Substitutions in a nanobody against a Streptomyces DUF4288 protein

The target is a DUF4288 domain-containing protein from Streptomyces.

Target sequence: MPSSEEDVTGAPYIAIVLMESSSDSAEYVPLYQEDIVLIHARDEDAARHAAEQRARRSESSFLNEDGQKITWRLKTIVDVQEAQDTDLTQDADLYSRHFRDYVAYEKFEPLLSGEEL

Starting nanobody, numbered sequentially along the chain: QVQLVESGGGSVQAGGSLRLSCAASGNTDGINILGWFRQAPGKEREGVAALHLGIKEKYYADSVKGRFTVSLDNAKNTVYLQMNSLKPEDTALYYCAAARSSRPPSAFSVDGMNYWGQGTQVTVSA

Predicted complex (target, then binder):
Amino acid sequence: MPSSEEDVTGAPYIAIVLMESSSDSAEYVPLYQEDIVLIHARDEDAARHAAEQRARRSESSFLNEDGQKITWRLKTIVDVQEAQDTDLTQDADLYSRHFRDYVAYEKFEPLLSGEEL
Amino acid sequence: QVQLVESGGGSVQAGGSLRLSCAASGNTDGINILGWFRQAPGKEREGVAALHLGIKEKYYADSVKGRFTVSLDNAKNTVYLQMNSLKPEDTALYYCAAARSSRPPSAFSVDGMNYWGQGTQVTVSA
């Protein structure tokens, strides 16, 4: 099958990537980072693999103010979906998910609960 | 656009202290990380210390553990690097940098930075 521009560049996927910070110190409270990432790949499995590799390349360690060594690592790839619309010069739908339990969602989402990090 | 202007560099004997300042101006609303990098002659630019503005955390390279402190004066939009117990190996051109990225791993990534100052020289003599 001859290569096309779509085959060469792949299709756009949105990956939801969760990163976790950790330390050997017992006092350290882990922090989590949720990234919404655009990945070009030939299919969903390839997009998931690419998202994992990108996340692992960004893993790092540094010291915090208390001298604790903080390590950021990939926790999980939460979801991967083909982007619904990638024309960013206009209003665009990129990603959708659905659920029924709003109370659980509100407890999870700090931006809705007013909790500070 | 964000402009970063460093000051406070100079020459000091080993064991001495210096305080670097970086004044940030322009449209700073989208900045999530402010940090300090350094580049010694013949070496790659490396991260030294950084502030994550959203989660209010400070990060340091192993090489400056316990000697350098980064801080921010929000009222003046100025980030500082307090450098104590300076060593000859701290000699370098020090850069202030800023990132729109909110990812903590970007704090020490040269490629993760969107804005750079011109640098201020720090020279530590034996």

Every structure and ranking here reflects a computer prediction of the interface, and none is a laboratory measurement.

1. How does S102G, in the nanobody's CDR3, compare with the starting design? Result: The mutant ranks worse, so the starting design remains the incumbent, the best design so far. S102 only grazes target Q33, yet with glycine there the nanobody cannot be placed on the target with confidence. So faint a contact hardly explains the loss, though glycine's flexibility may unsettle the loop.

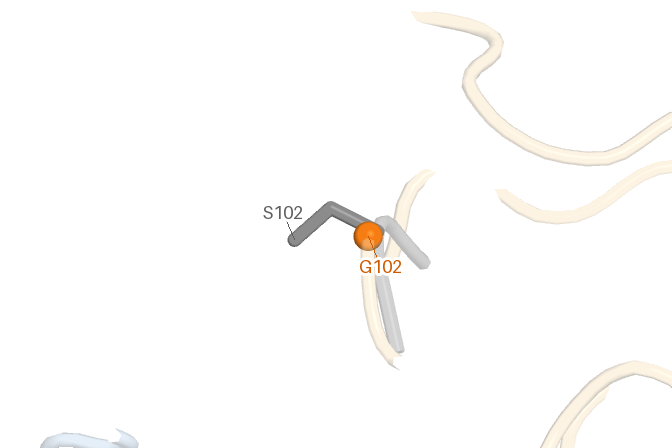
Close-up of S102G, with no target residue near enough to draw; in the close-ups, old side chains are gray, new ones orange and target residues blue. Here and below, any dashes link polar atoms that lie close in one sampled model; some don't hold up in repeat predictions, and the text doesn't count them.

2. What does F108S, further along CDR3, do to the ranking? Result: It ranks far worse and is dropped. The ring of F108 rests against target F62, while the serine mutant has no reliably predicted position on the target. A small, polar side chain probably cannot replace the nonpolar contact between aromatic rings.

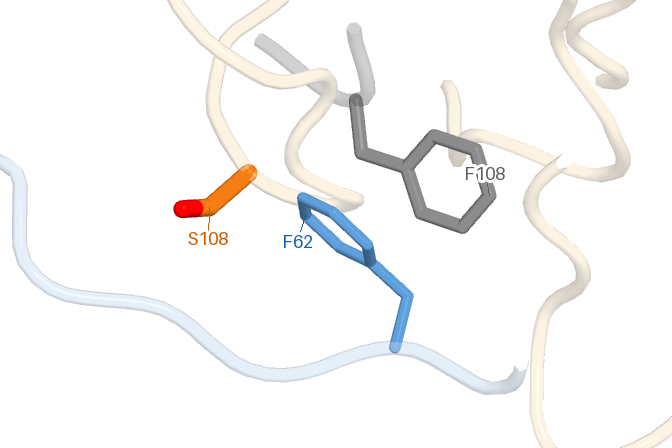
F108S, laid onto the earlier design's pose, with target F62.

3. How does the nanobody fare with I55L in CDR2? Result: This mutant ranks far better and becomes the incumbent. Leucine lies against target L31, as isoleucine does, and binder K58 loses its salt bridge with target E65. These contacts do not explain so large a gain. The two side chains are equal in size but branch at different carbons, so leucine's shape may suit the loop or the target surface better.

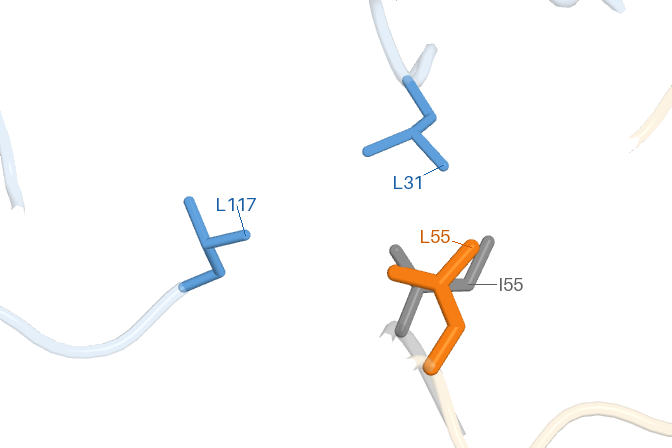
I55L, with target L31 and L117.

4. With L55 carried forward, what comes of R103S in CDR3? Result: The ranking is about the same, and the incumbent keeps R103. Arginine lies along target Q33 and D35, but its positive charge is also close to that of target R54. Serine gives up this packing and forms a hydrogen bond to Q33. The new bond and the relief from repulsion may offset the lost surface.

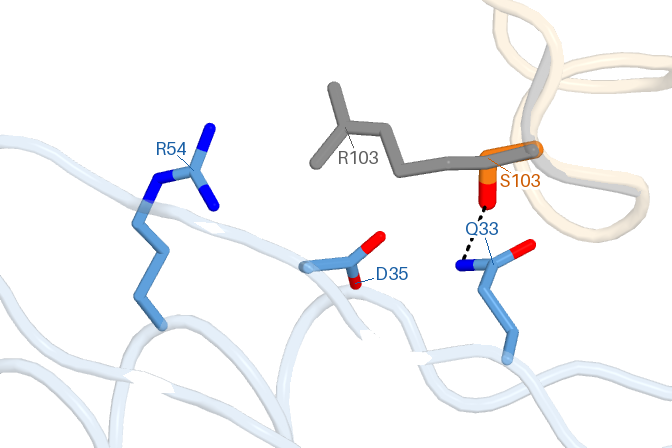
R103S, with target Q33, D35 and R54.

5. Where does R103H rank against the same incumbent? Result: It ranks worse and is set aside. Histidine retains the contacts with target Q33 and D35 and adds a hydrogen bond to D35, so the contacts alone do not account for the decline. Its rigid ring may fit this polar patch less easily than a flexible arginine or a small serine.

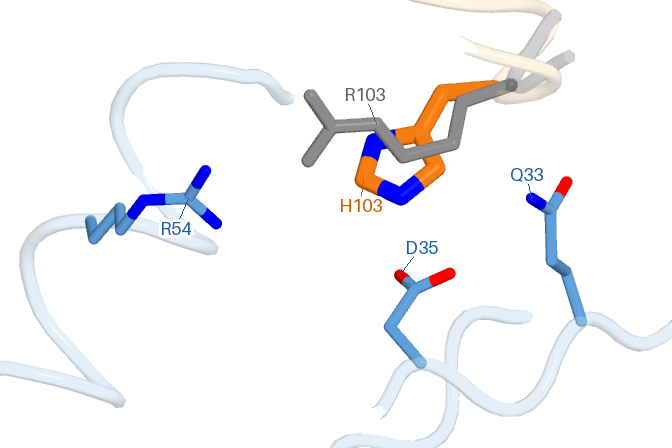
R103H, with target Q33, D35 and R54.

6. What is the effect of A107Q in CDR3? Result: The mutant ranks far worse, and alanine stays. A107 has no consistent contact with the target, and with glutamine the prediction no longer settles on a trustworthy arrangement of the complex. Any explanation is therefore tentative, but a longer side chain with a polar tip may be hard to accommodate here.

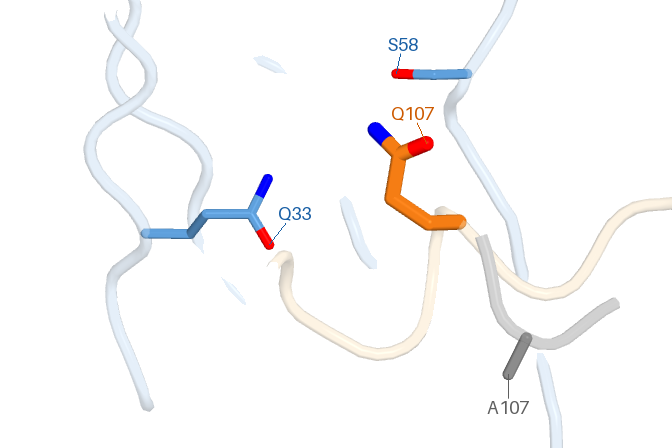
A107Q, laid onto the earlier design's pose, with target Q33 and S58.

7. How does R103M, which puts a nonpolar chain into CDR3, turn out? Result: It ranks far worse than the incumbent and is discarded. Methionine still touches target Q33 and D35, and it removes the like charge near target R54. Since serine is tolerated, loss of charge alone is an unlikely cause. More plausibly, methionine covers polar target groups without offering them good hydrogen bonds.

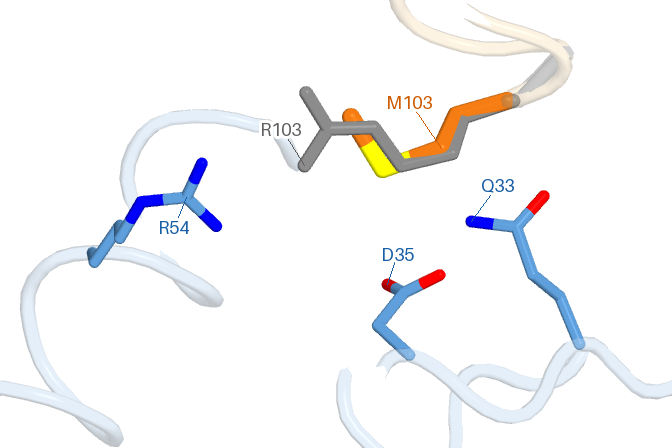
R103M, with target Q33, D35 and R54.

8. What happens with P104V, at the next CDR3 position? Result: The mutant ranks better, making I55L plus P104V the incumbent. Proline contacts target W72, whereas valine reaches both W72 and target F62 and makes a backbone hydrogen bond to target Q33. Next door, binder R103 gains a salt bridge with target D35 and a hydrogen bond to target S58. Replacing proline frees a backbone NH and relaxes the chain, which may let the loop settle into these contacts while the side chain stays nonpolar.

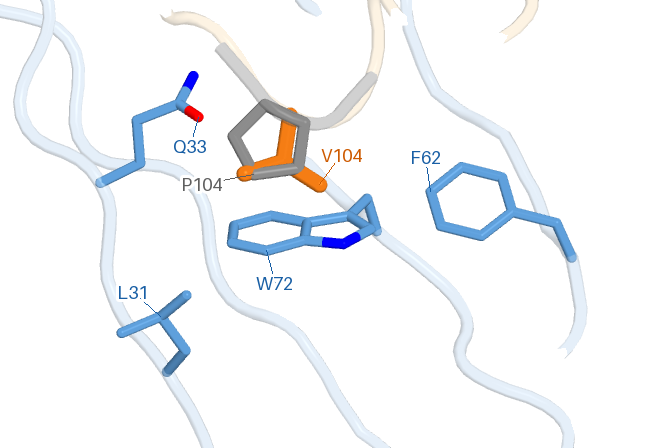
P104V, with target L31, Q33, F62 and W72.

9. How does A107I, in CDR3, compare with this incumbent? Result: It ranks better and is carried forward with L55 and V104. Isoleucine reaches target F62, which alanine does not, and a branched hydrocarbon probably suits that aromatic surface. Elsewhere, binder Y59 gains contact with target N64, and binder P105 meets target Q33 and forms a backbone hydrogen bond to target S60. Binder L55 loses contact with target L31, so the gain may involve a wider adjustment of the interface.

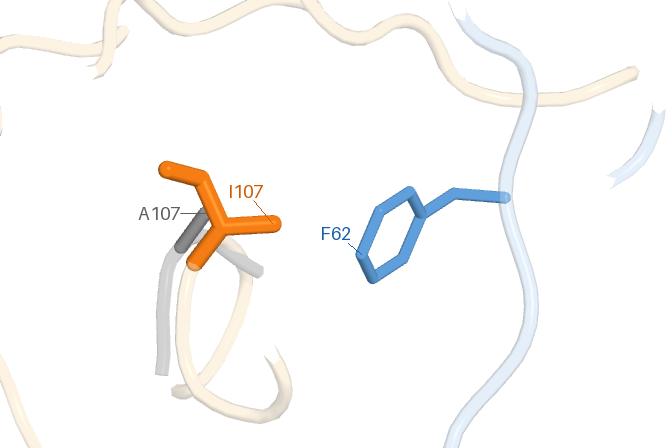
A107I, with target F62.

10. What does Y59I do in CDR2? Result: The mutant ranks worse, so tyrosine is retained. Y59 spans target F62 and N64, while isoleucine keeps only F62. A salt bridge between binder framework residue D62 and target K69 also disappears, although binder L55 regains target L31. Tyrosine's longer, flat side chain seems to cover this stretch of target strand more effectively.

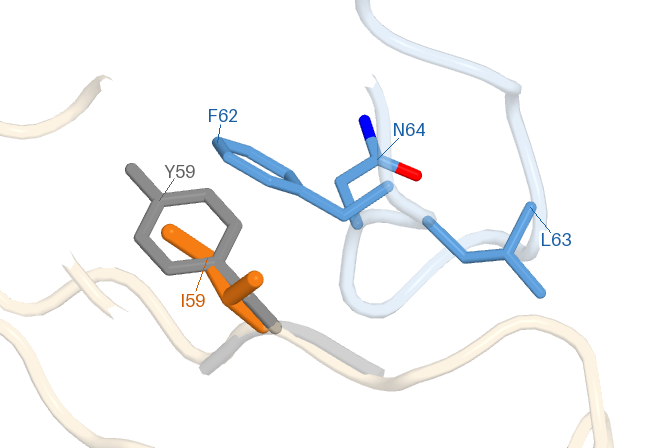
Y59I, with target F62, L63 and N64.

11. How does K58R, its neighbor in CDR2, affect the ranking? Result: It comes out about level, and the incumbent keeps lysine. Both residues lie against target E65 and share a backbone-to-backbone hydrogen bond with it. Arginine adds a salt bridge and further backbone hydrogen bonding to E65, with no evident benefit. The shared backbone pairing may matter more than the charge pair, which must compete with water.

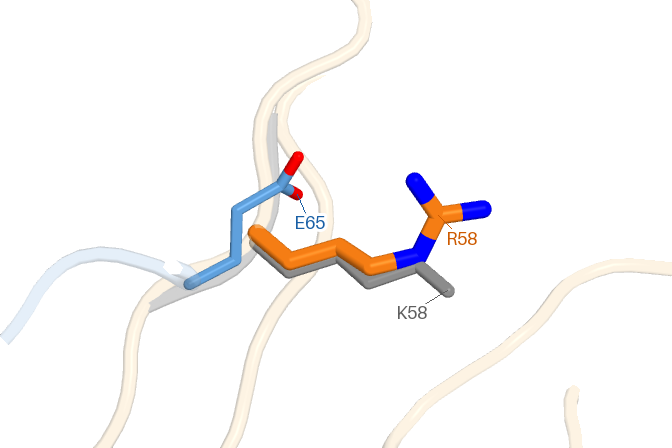
K58R, with target E65.

12. What follows from F108Y, which adds a hydroxyl to a CDR3 ring? Result: This mutant ranks far worse and is not kept. Tyrosine still meets target F62, but binder P105 loses its contact with target Q33, a modest change for so large a drop. The hydroxyl may crowd the site or be buried without a partner. Together with F108S, this suggests that the position needs a large, wholly nonpolar side chain.

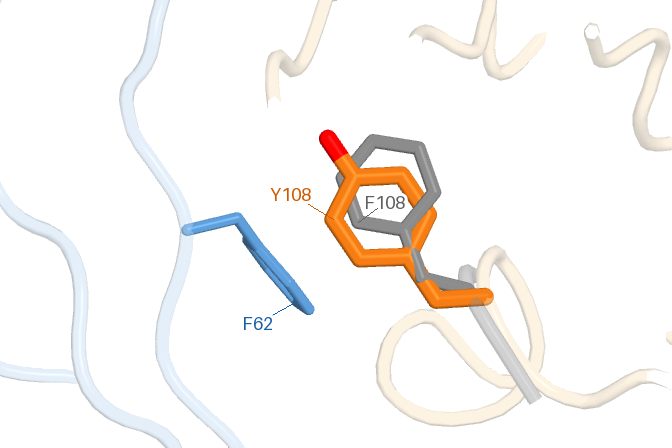
F108Y, with target F62.

13. Where does I107V, a shortening of this CDR3 side chain, leave the design? Result: The ranking is essentially unchanged, and I107 stays. Valine preserves the contact with target F62, though binder P105 no longer touches target Q33. A smaller branched hydrocarbon appears sufficient. The same P105 contact is lost in F108Y, so that loss alone is unlikely to explain the tyrosine result.

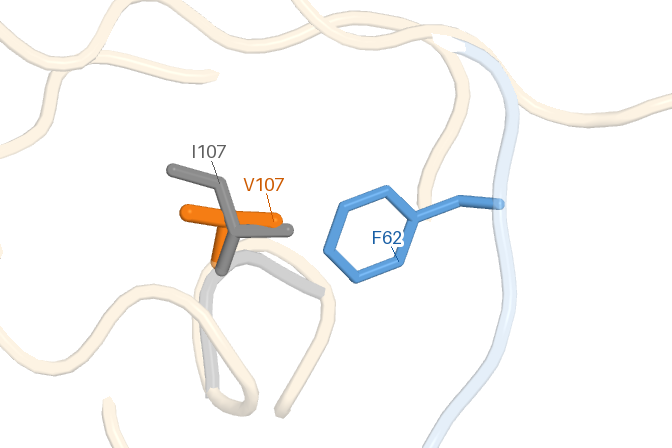
I107V, with target F62.

14. How does S106R fare in CDR3? Result: It ranks about even with the incumbent and is not adopted. Serine only brushes target S58, whereas arginine rests against it, and binder framework residue K65 gains contact with target G67. The position apparently has room for a long, charged side chain, but the added contact brings no clear advantage.

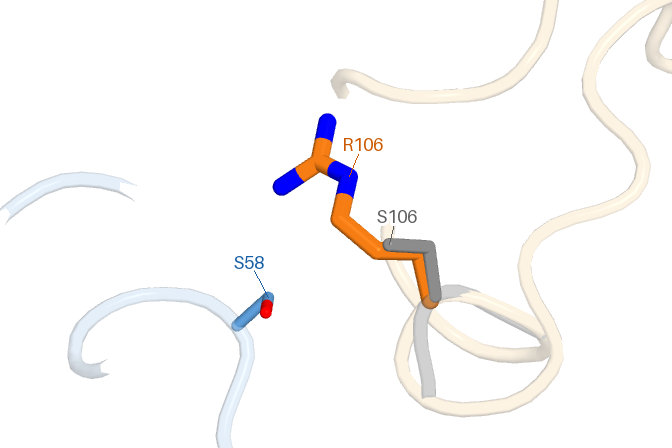
S106R, with target S58.

15. What is the outcome of I107K in CDR3? Result: Lysine ranks far worse, leaving isoleucine in place. It still contacts target F62, but binder Y59 loses target N64, and the salt bridge from binder D62 to target K69 breaks, while binder L55 returns to target L31. Glutamine also does poorly here and valine is tolerated, which suggests that this site disfavors long side chains with polar or charged ends.

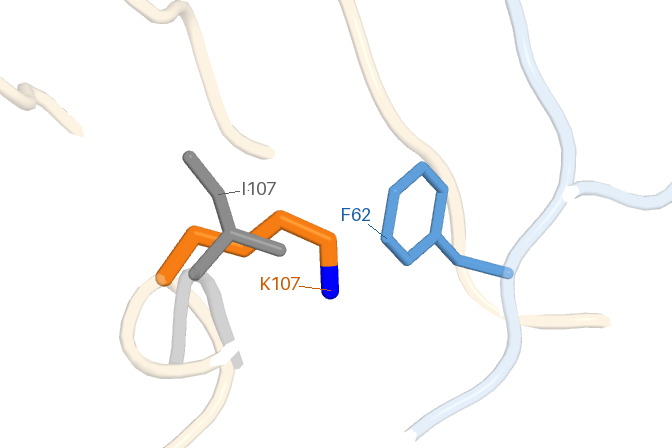
I107K, with target F62.

16. How does R103K, which keeps the positive charge in CDR3, compare? Result: The two designs rank about the same, and arginine remains. Lysine lies along target Q33 and D35 and is still near target R54, but it lacks the salt bridge to D35 and the hydrogen bond to target S58. Those bonds therefore seem dispensable, and a flexible chain with a polar end may be enough.

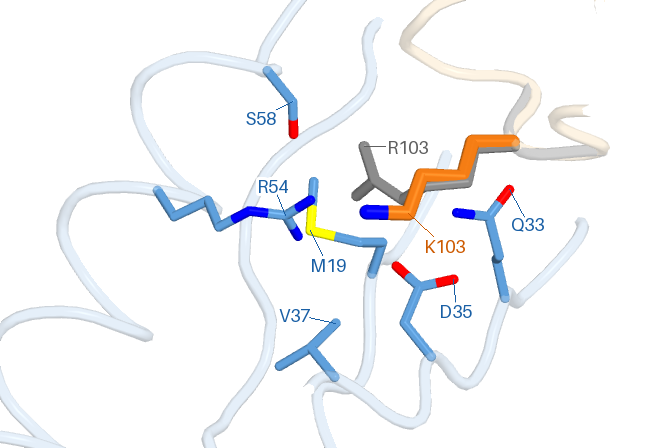
R103K, with target M19, Q33, D35, V37, R54 and S58.

17. What does V104T, which exchanges a methyl for a hydroxyl in CDR3, do? Result: It ranks worse, and valine is kept. Threonine holds the backbone hydrogen bond to target Q33 and the contact with target W72 but loses target F62, while binder L55 regains target L31. As the two side chains have similar shapes, the likely cost is added polarity beside the target's aromatic rings.

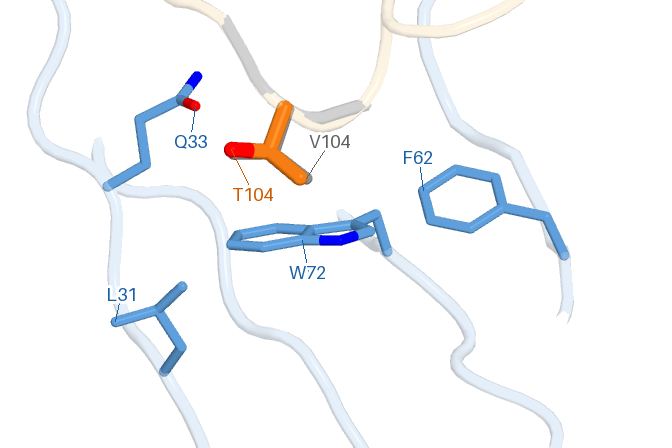
V104T, with target L31, Q33, F62 and W72.

18. How does V104I rank at the same position? Result: It is roughly tied with the incumbent, which keeps valine. Isoleucine preserves the backbone hydrogen bond to target Q33 and the contacts with target F62 and W72, although binder P105 loses Q33. The site seems to accept a somewhat larger nonpolar side chain without rewarding it.

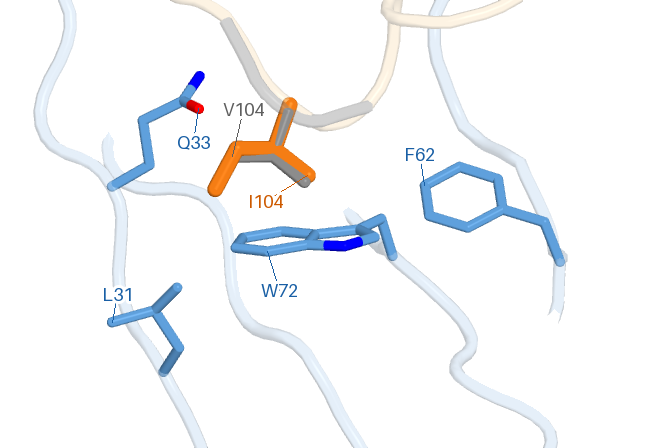
V104I, with target L31, Q33, F62 and W72.

The best design overall carries I55L, P104V and A107I. It ranks far better than the starting nanobody, and its interface is predicted with confidence.

Final sequence: QVQLVESGGGSVQAGGSLRLSCAASGNTDGINILGWFRQAPGKEREGVAALHLGLKEKYYADSVKGRFTVSLDNAKNTVYLQMNSLKPEDTALYYCAAARSSRVPSIFSVDGMNYWGQGTQVTVSA

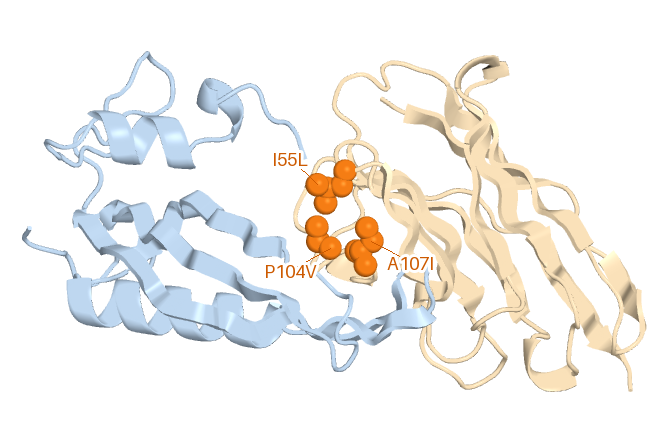
The whole final complex, with the target in pale blue, the binder in pale orange and the side chains that differ from the start as orange spheres.

Against this target, the predictions favor nonpolar cover for the aromatic strand residues F62 and W72. Binder Y59, V104, I107 and F108 gather around target F62, while binder V104 and P105 meet target W72. P105 also contacts target M19, Q33 and S58. The favored side chains are valine or isoleucine at binder positions 104 and 107, phenylalanine at 108, and tyrosine over isoleucine at 59. At binder position 55, leucine is strongly preferred to isoleucine for reasons the contacts leave unclear; in the final design it lies against target L117.

Polar contacts surround this core. Binder K58 and Y60 pair backbone to backbone with target E65 and L63, respectively, and binder D62 forms a salt bridge with target K69. Lysine and arginine serve about equally at binder position 58. Binder position 103, facing target Q33, D35 and R54, accepts arginine, lysine or serine, and position 106 accepts serine or arginine.

On the binder, the predictions disfavor glycine at 102, histidine and especially methionine at 103, threonine at 104, glutamine or lysine at 107, and serine or tyrosine at 108. An extra salt bridge or hydrogen bond does not reliably improve the ranking. The more consistent preference is for well-fitting nonpolar CDR3 side chains against target F62 and W72.